The binder covers a patch of short strands and their adjoining loops on a WLM domain-containing protein from Mortierellaceae. The surface mixes aromatic and aliphatic side chains with small polar residues and lysines. The binder is an antibody Fv.

Target sequence: MSSTSSSLDLVSNFTCLTSKDNREEAMRLLKKVATMVRPIMKAHNWKVTTLAEFLTPGLLGMNTNRGWKIQLCLRYHNDENRFLPWEDILGTMLHELAHNIRGPHDAVFYKALDDLNDEYDKIVASGYTGEGFDAVGWCTGGDFGDEWD

Starting design: VH: QVQLVQSGAEVKETGESLNISCKVSGNSSTNNDVSWVRQMPGNGLEWMGRIHIDASRTNYRPSFQGHVTISADKSTSTAYLQWRSLKASDTAMYYCARAGIVENPQGSSADTVDIWGQGTMVTVSS VL: EIVMTQSPLTLPVTPGAPASISCRSSQSLQASEYVSILDWYLQKPGQSPQLLIYLASLRLSGVPDRFSGSGSGTDFTLKISRVEAEDVGVYYCMQEIDDIDFGQGTRLEIK

Backbone model:
């Protein structure tokens, strides 16, 4: 699969739950998360060794050792064939990235999270879609109109 | 299916170098997050550090940084623990352990340390 | 570095009796309101450690239901409802929120 290292270069490995169905979509979501938060991670000099799917009641995300491993819930606990809304998955990732700044869920943590949410909102408002960094399917070149011939 | 197979027991003298290995065998995995754990005679478990074999990234317990080197060979899925100069206090059992996806009977899944090698006994005499 | 303190360090138990092992951490292990990153391992004599419980309370598939884990924050407990001879060994709690730290171990003995 052709993938630009620059769009995914801040996350070294992606793993999905091999015991669950729809693993291609789970993997796509993890890579989309990495792509969409890349400007934030770059600005903060953050890296993630493993971005992984997990599925555990009462927990949507987990950040181990400031990015050694970030685990994200992608599915409904009580209906594992359904994926969570994109906004929830992305929001969980920003929550876990805030743990790179502050471990306990206190005022310092929530200020950091608010700042990351603001950063993300500005990135999206500027027209960032991640298309230039999405290496699967899009970066392999397309037969888009005469304008690009 | 997945097994961690460690190199054999070692009897060494103070000042000698040593390299012990931990091979991930069976069903080769793309997520090879391998820790080294020391167990001194009659004592508990002590985490030394870890390596993600595929990412070639290491994370040391600060007290072990500079005293051992953790490395890996991607092509053989093997992690290594190395001493440049052994001390008598390095006498211990050394385990490698891999993180992987675990599951309870209800299908709740997470990644944590689950598979351990058989251990490598290192004896250092003066 | 998070200090993990287990009690008791040695636990003699009559066969069939319940056992309870405490683990206390120097820092909160909470990952969410309800979930803590705390695992329990058993090292049987002459063997490598084996996972029993993960995320404080989730029993690994294949582990007998007489084992249960509970607790949150900084205080955790492993319980064995009816101790059997095969349960002999050293029990360790482990945290993985910031590096990895083990408790000093609790040796379970049959009397």
């Amino acid at each position: 699969m052709s993938s630009t290292s620059s769009s995914l270069d801040l996350v070294s490995n992606f793993t999905c739950l091999t015991s669950k169905d729809n693993r291609e979509e789970a993997m796509r979501l993890l890579k989309k998360v990495a792509t969409m938060v890349r400007p934030i991670m770059k600005a903060h000099n953050w890296k993630v060794t493993t971005l992984a799917e997990f599925l555990t009641p009462g927990l949507l995300g987990m950040n181990t050792n400031r990015g050694w491993k970030i685990q994200l819930c992608l599915r409904y606990h009580n209906d594992e064939n359904r994926f969570l809304p994109w906004e929830d998955i992305l929001g969980t990732m920003l929550h876990e990235l805030a743990h790179n700044i502050r471990g306990p869920h206190d005022a310092v943590f929530y200020k950091a999270l608010d700042d990351l949410n603001d950063e993300y909102d500005k990135i999206v408002a500027s027209g960032y879609t991640g298309e230039g960094f999405d290496a699967v399917g899009w970066c392999t070149g397309g037969d888009f109109g005469d304008e690009w011939d | 299916q997945v097994q961690l197979v460690q190199s054999g027991a070692e009897v060494k003298e103070t000042g000698e170098s040593l390299n012990i290995s931990c091979k991930v065998s069976g069903n080769s995995s793309t997520n090879n997050d391998v820790s080294w754990v020391r167990q001194m005679p009659g004592n508990g478990l002590e985490w030394m550090g870890r390596i993600h074999i595929d990412a070639s990234r290491t994370n040391y317990r600060p007290s072990f940084q500079g005293h051992v080197t953790i490395s890996a060979d991607k092509s053989t899925s093997t992690a290594y623990l190395q001493w440049r100069s052994l001390k008598a206090s390095d006498t211990a059992m050394y385990y490698c352990a891999r993180a992987g996806i675990v599951e309870n009977p209800q299908g709740s899944s997470a990644d944590t340390v689950d598979i351990w090698g058989q251990g490598t006994m290192v004896t250092v005499s003066s | 570095e998070i200090v993990m303190t287990q009690s008791p360090l040695t636990l003699p138990v009559t066969p069939g009796a319940p056992a309870s092992i405490s683990c206390r951490s120097s820092q909160s292990l909470q990952a969410s309101e309800y979930v803590s990153i705390l695992d329990w391992y058993l090292q049987k004599p002459g063997q490598s450690p084996q996972l029993l419980i993960y995320l404080a309370s989730l029993r690994l598939s294949g582990v007998p239901d007489r084992f249960s884990g509970s607790g949150s924050g900084t205080d955790f407990t492993l319980k064995i409802s009816r101790v059997e001879a095969e349960d002999v060994g050293v029990y360790y709690c482990m945290q993985e929120i910031d590096d990895i730290d083990f408790g000093q171990g609790t040796r379970l003995e049959i009397k």

Heavy- and light-chain residues carry the prefixes H: and L:, and target residues carry none. Numbering runs sequentially along each chain rather than following an antibody scheme. All structures are computed, and every verdict on binding is a prediction from the modelled interface, not a measurement. Each variant is compared with the baseline, the best design so far.

The swap L:I97T, in CDR-L3, is predicted to be harmful. L:Ile97 makes a main-chain hydrogen bond with Asn65, whereas threonine only grazes Asn63 to Asn65. Neighbouring L:Glu96 also loses Thr64. Since the lost bond involves no side chain, isoleucine probably helps position the loop.

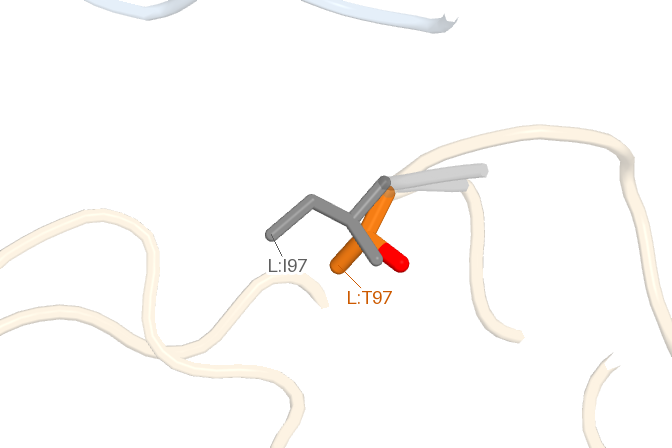
L:I97T, with no target residue near enough to draw; close-ups show the old side chain in gray, the new in orange and target residues in blue. Here and below, any dashes link polar atoms that lie close in one sampled model; the discussion ignores those that don't recur across predictions.

With H:S108N in CDR-H3, the modelled interface is essentially unchanged. Serine skims the Leu55 to Pro57 loop, and the longer asparagine rests against Pro57. Gains and losses elsewhere, including a broken salt bridge between H:Glu103 and Lys20, may cancel. Serine stays.

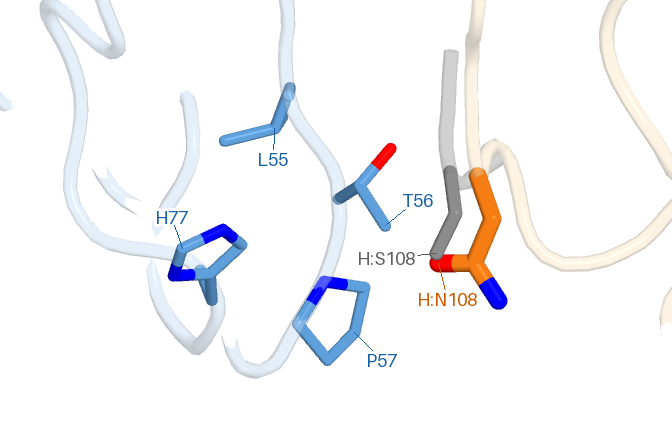
H:S108N beside Leu55, Thr56 and Pro57.

H:N59D, in CDR-H2, ranks far worse. H:Asn59 hydrogen-bonds to Asn65 and lies against Trp68. Aspartate has nearly the same shape but adds a charge and cannot donate a side-chain hydrogen bond. The variant has no reliable bound structure, so the cause remains uncertain.

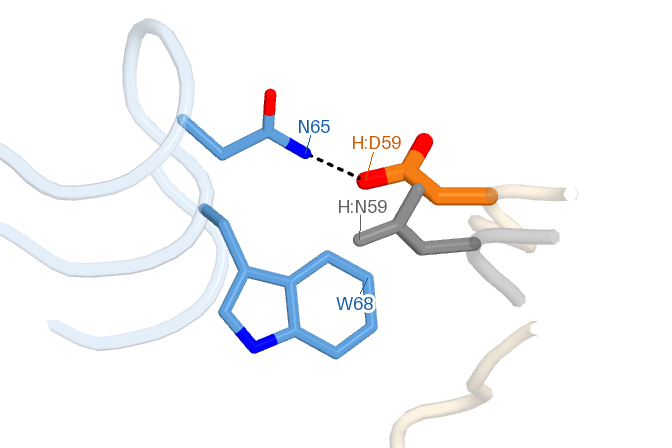
H:N59D with Asn65 and Trp68.

In the same loop, H:H52D is expected to hurt severely. The histidine hydrogen-bonds to Asn13 and Thr50 while lying against Asn13, Thr49 and Trp68. Again no dependable pose emerges, but a small carboxylate is plausibly a poor substitute for a ring that offers both polar atoms and a flat face.

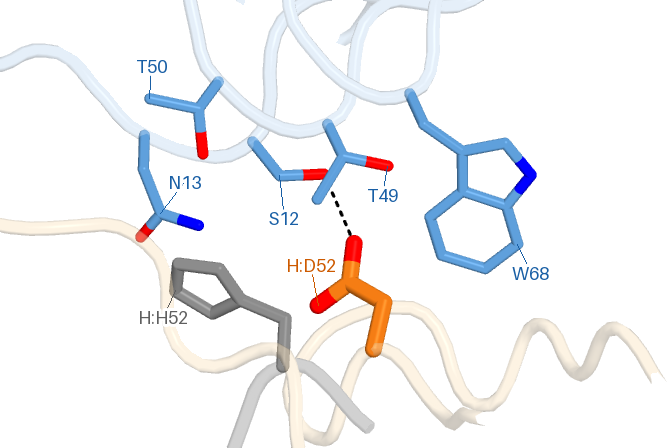
H:H52D among Asn13, Thr49, Thr50 and Trp68.

H:R57H, also in CDR-H2, ranks better. Arginine hydrogen-bonds to Ser12, Thr49 and the Val48 backbone, but brings its positive charge close to Lys47. The shorter, largely neutral histidine keeps only the bond and packing with Thr49. Relief of repulsion appears to outweigh the lost bonds, and this variant becomes the baseline.

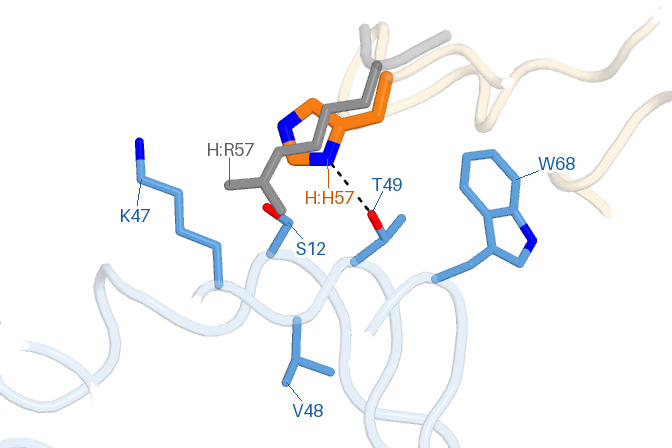
H:R57H near Ser12, Lys47, Val48 and Thr49.

The modelled interface deteriorates with H:D111E in CDR-H3. Aspartate and glutamate both lie against Lys69 and form a salt bridge with it, so the contacts do not explain the decline.

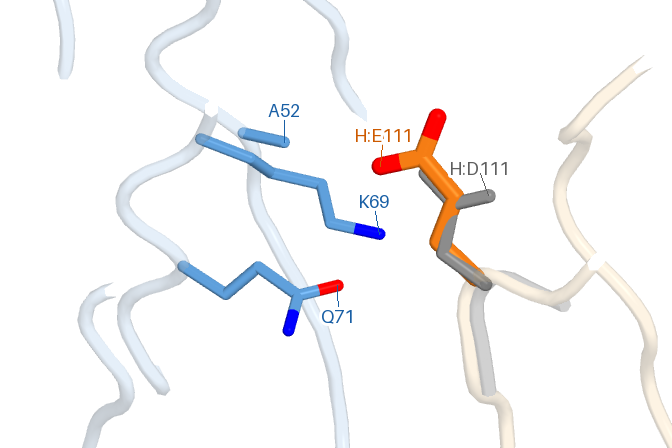
H:D111E with Ala52, Lys69 and Gln71.

Nearby, H:S109R is predicted to be very harmful. H:Ser109 bonds to the Leu55 backbone through both its hydroxyl and its main chain. Arginine loses these bonds and places a positive charge near Lys20. The bonds from H:Glu103 to Ser19 and from H:Gly107 to Lys20 also disappear, suggesting that bulk, perhaps aggravated by repulsion, displaces the loop.

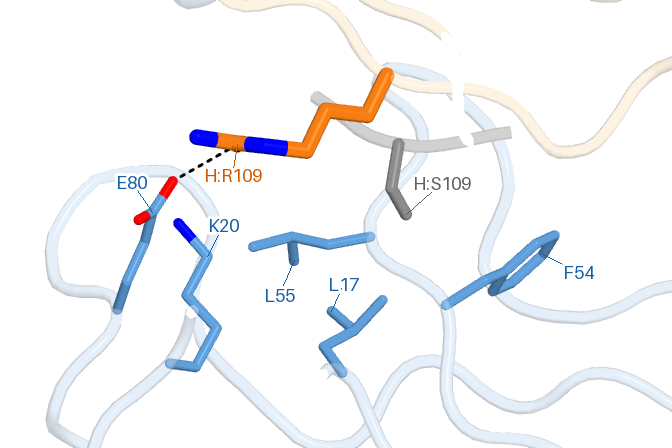
H:S109R among Leu17, Lys20, Phe54 and Leu55.

H:D111S is predicted to be harmless, though no improvement. Serine still touches Lys69 and replaces the salt bridge with a hydrogen bond. A short polar group seems sufficient here, even without a charge. The baseline keeps aspartate.

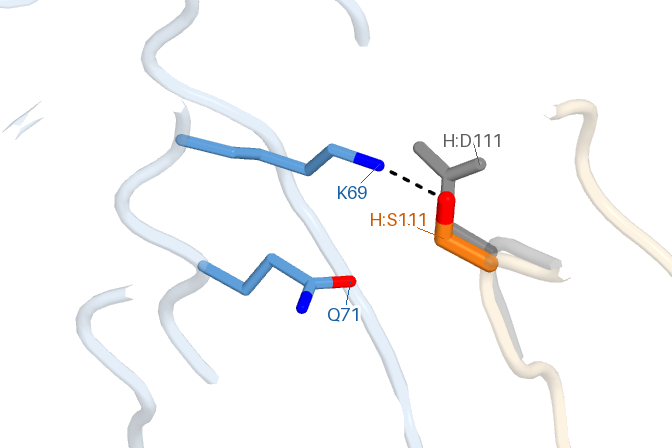
H:D111S beside Lys69 and Gln71.

The paired CDR-H3 swaps H:A110W+H:D111E are expected to help. In the baseline, H:Ala110 makes no persistent target contact, while tryptophan spreads across Phe54, Leu59, Met62 and Gln71. H:Glu111 still lies against Lys69, but has a backbone bond to Gln71 in place of the salt bridge. Because H:D111E alone ranks worse, the likely source of the gain is the indole covering a largely hydrophobic patch. Both swaps enter the baseline.

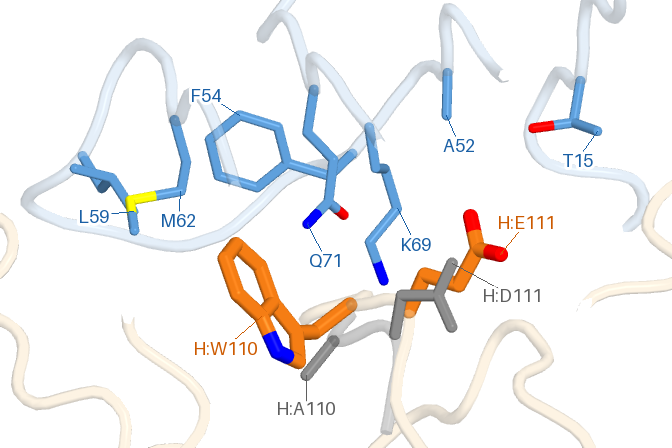
H:A110W+H:D111E with Phe54, Leu59, Met62, Lys69 and Gln71.

In CDR-L1, L:A31D+L:S32G ranks worse. Aspartate keeps alanine's contact with Leu59 and reaches Met62, putting a charge against nonpolar side chains. Glycine gives up serine's hydrogen bond to the Gly58 backbone and only brushes Leu59. Either change could be costly, and the pair cannot separate them.

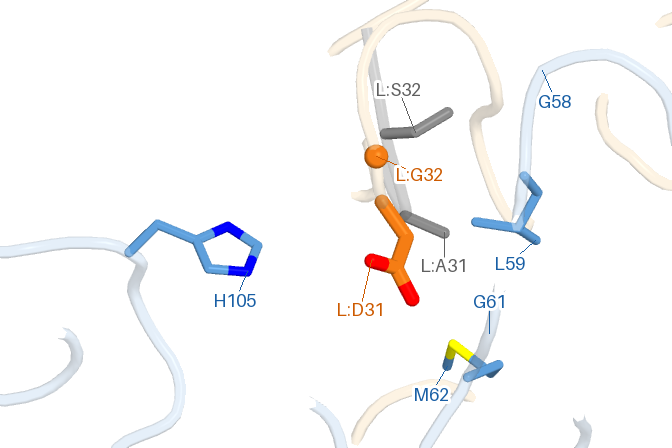
L:A31D+L:S32G near Gly58, Leu59 and Met62.

Applied to the current baseline, H:N59D is predicted to be harmful, though less drastically than before. Aspartate stays against Trp68 but loses the hydrogen bond to Asn65. H:Arg50 picks up a bond to Asn65, while L:Asp98 loses contact with it. Both results suggest that this position prefers a neutral amide to a carboxylate.

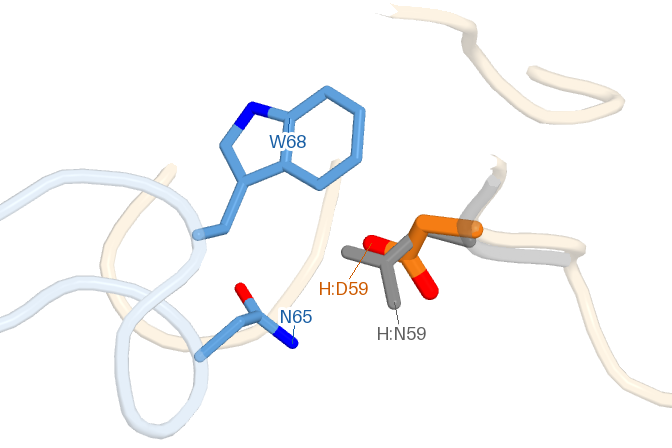
H:N59D on the updated baseline, with Asn65 and Trp68.

With H:S108N+H:W110A in CDR-H3, the modelled interface deteriorates sharply. Asparagine again rests on Pro57, but alanine scarcely reaches the patch that tryptophan covers. As H:S108N alone makes little difference on an earlier baseline, removal of the indole is the probable cause.

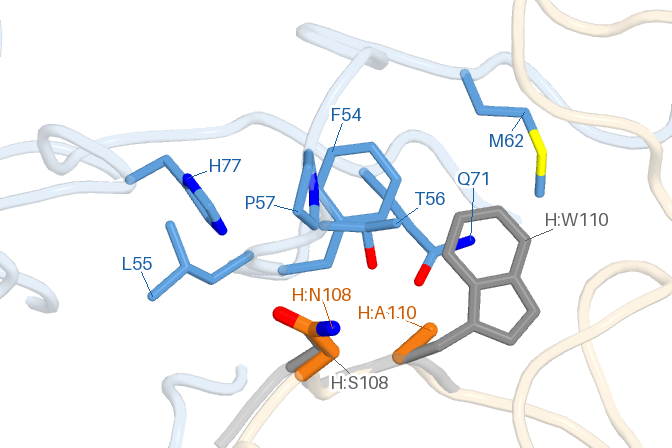
H:S108N+H:W110A with Phe54, Pro57, Met62 and Gln71.

H:R50Q, in CDR-H2, is expected to hurt. Glutamine lies against Trp68 as arginine does, but H:Asn59 and L:Asp98 both lose their hydrogen bonds to Asn65. Arginine may organize these neighbours, and its positive charge may suit the tryptophan ring better.

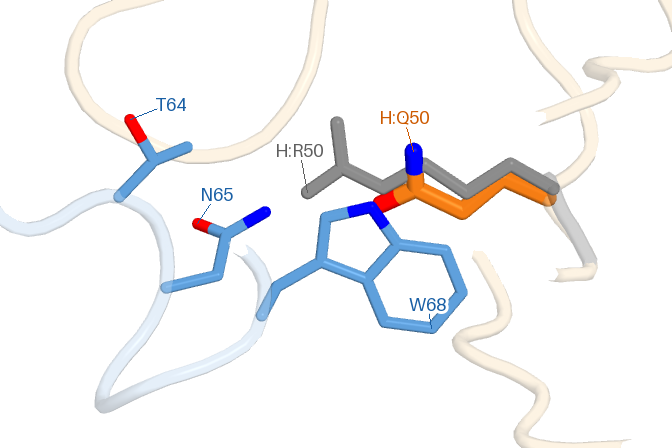
H:R50Q beside Thr64, Asn65 and Trp68.

The modelled interface improves with H:I101E in CDR-H3. Isoleucine offers only packing against Leu17. Glutamate keeps that contact, extends to Thr18, and hydrogen-bonds to the backbones and side chains of Thr18 and Ser19. H:Ser109 also gains a bond to Ser19. A carboxylate seems well matched to this cluster of amide and hydroxyl donors, and the swap joins the baseline.

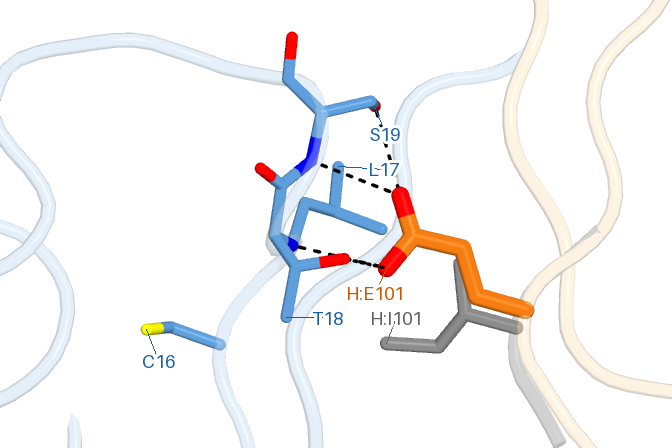
H:I101E against Leu17, Thr18 and Ser19.

H:S109I, in the same loop, ranks far worse. Isoleucine touches Leu17 and Lys20 but forfeits serine's bond to Ser19 and the main-chain bond with Leu55. H:Glu103 and H:Gly107 lose their polar links to the target as well. Since arginine causes similar disruption without being hydrophobic, the shared problem is probably excess size and the missing hydroxyl.

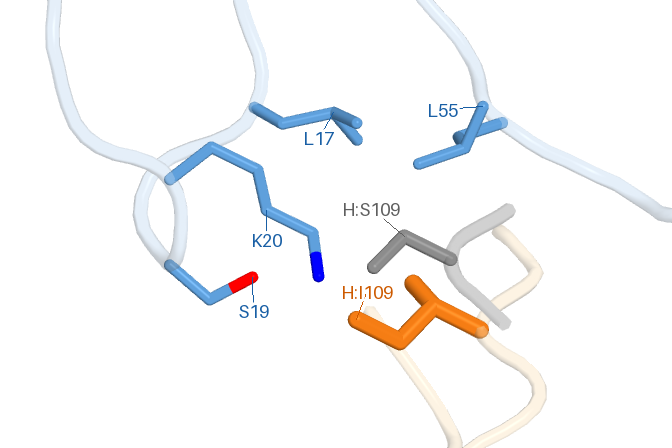
H:S109I among Leu17, Ser19, Lys20 and Leu55.

The best design overall carries H:R57H+H:I101E+H:A110W+H:D111E. It ranks far better than the starting design, and its interface is predicted with confidence.

Final design: VH: QVQLVQSGAEVKETGESLNISCKVSGNSSTNNDVSWVRQMPGNGLEWMGRIHIDASHTNYRPSFQGHVTISADKSTSTAYLQWRSLKASDTAMYYCARAGEVENPQGSSWETVDIWGQGTMVTVSS VL: EIVMTQSPLTLPVTPGAPASISCRSSQSLQASEYVSILDWYLQKPGQSPQLLIYLASLRLSGVPDRFSGSGSGTDFTLKISRVEAEDVGVYYCMQEIDDIDFGQGTRLEIK

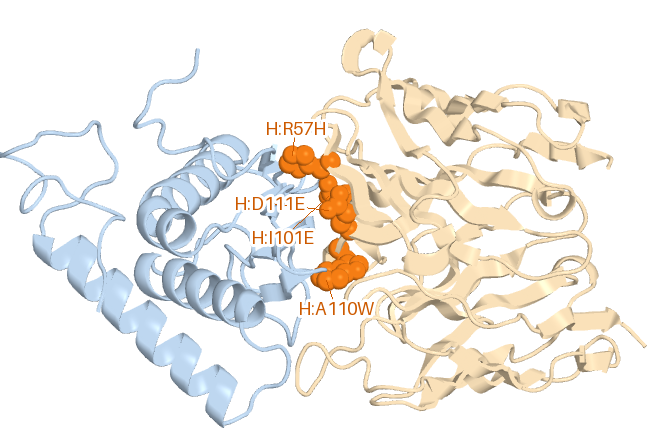
The final complex, with the target in pale blue, the binder in pale orange and the changed side chains as orange spheres.

Against this target, the predictions favor a binder anchored by its heavy chain. In CDR-H3, they call for a large aromatic at H:110 over Phe54, Leu59 and Met62, a carboxylate at H:101 facing Thr18 and Ser19, and a small serine at H:109 beside the Leu55 backbone. H:Glu103 pairs with Lys20. The salt bridge from H:111 to Lys69 appears dispensable, and the glutamate carried there shows no benefit of its own.

Around Trp68, the predictions favor keeping H:Arg50, H:His52 and H:Asn59, with histidine at H:57 against Thr49. On the light chain, they favor L:Ile97 and the L:Ala31 and L:Ser32 pair. They argue against positive charge near Lys47, aspartate at H:52 or H:59, bulk at H:109, and leaving the hydrophobic patch under H:110 uncovered.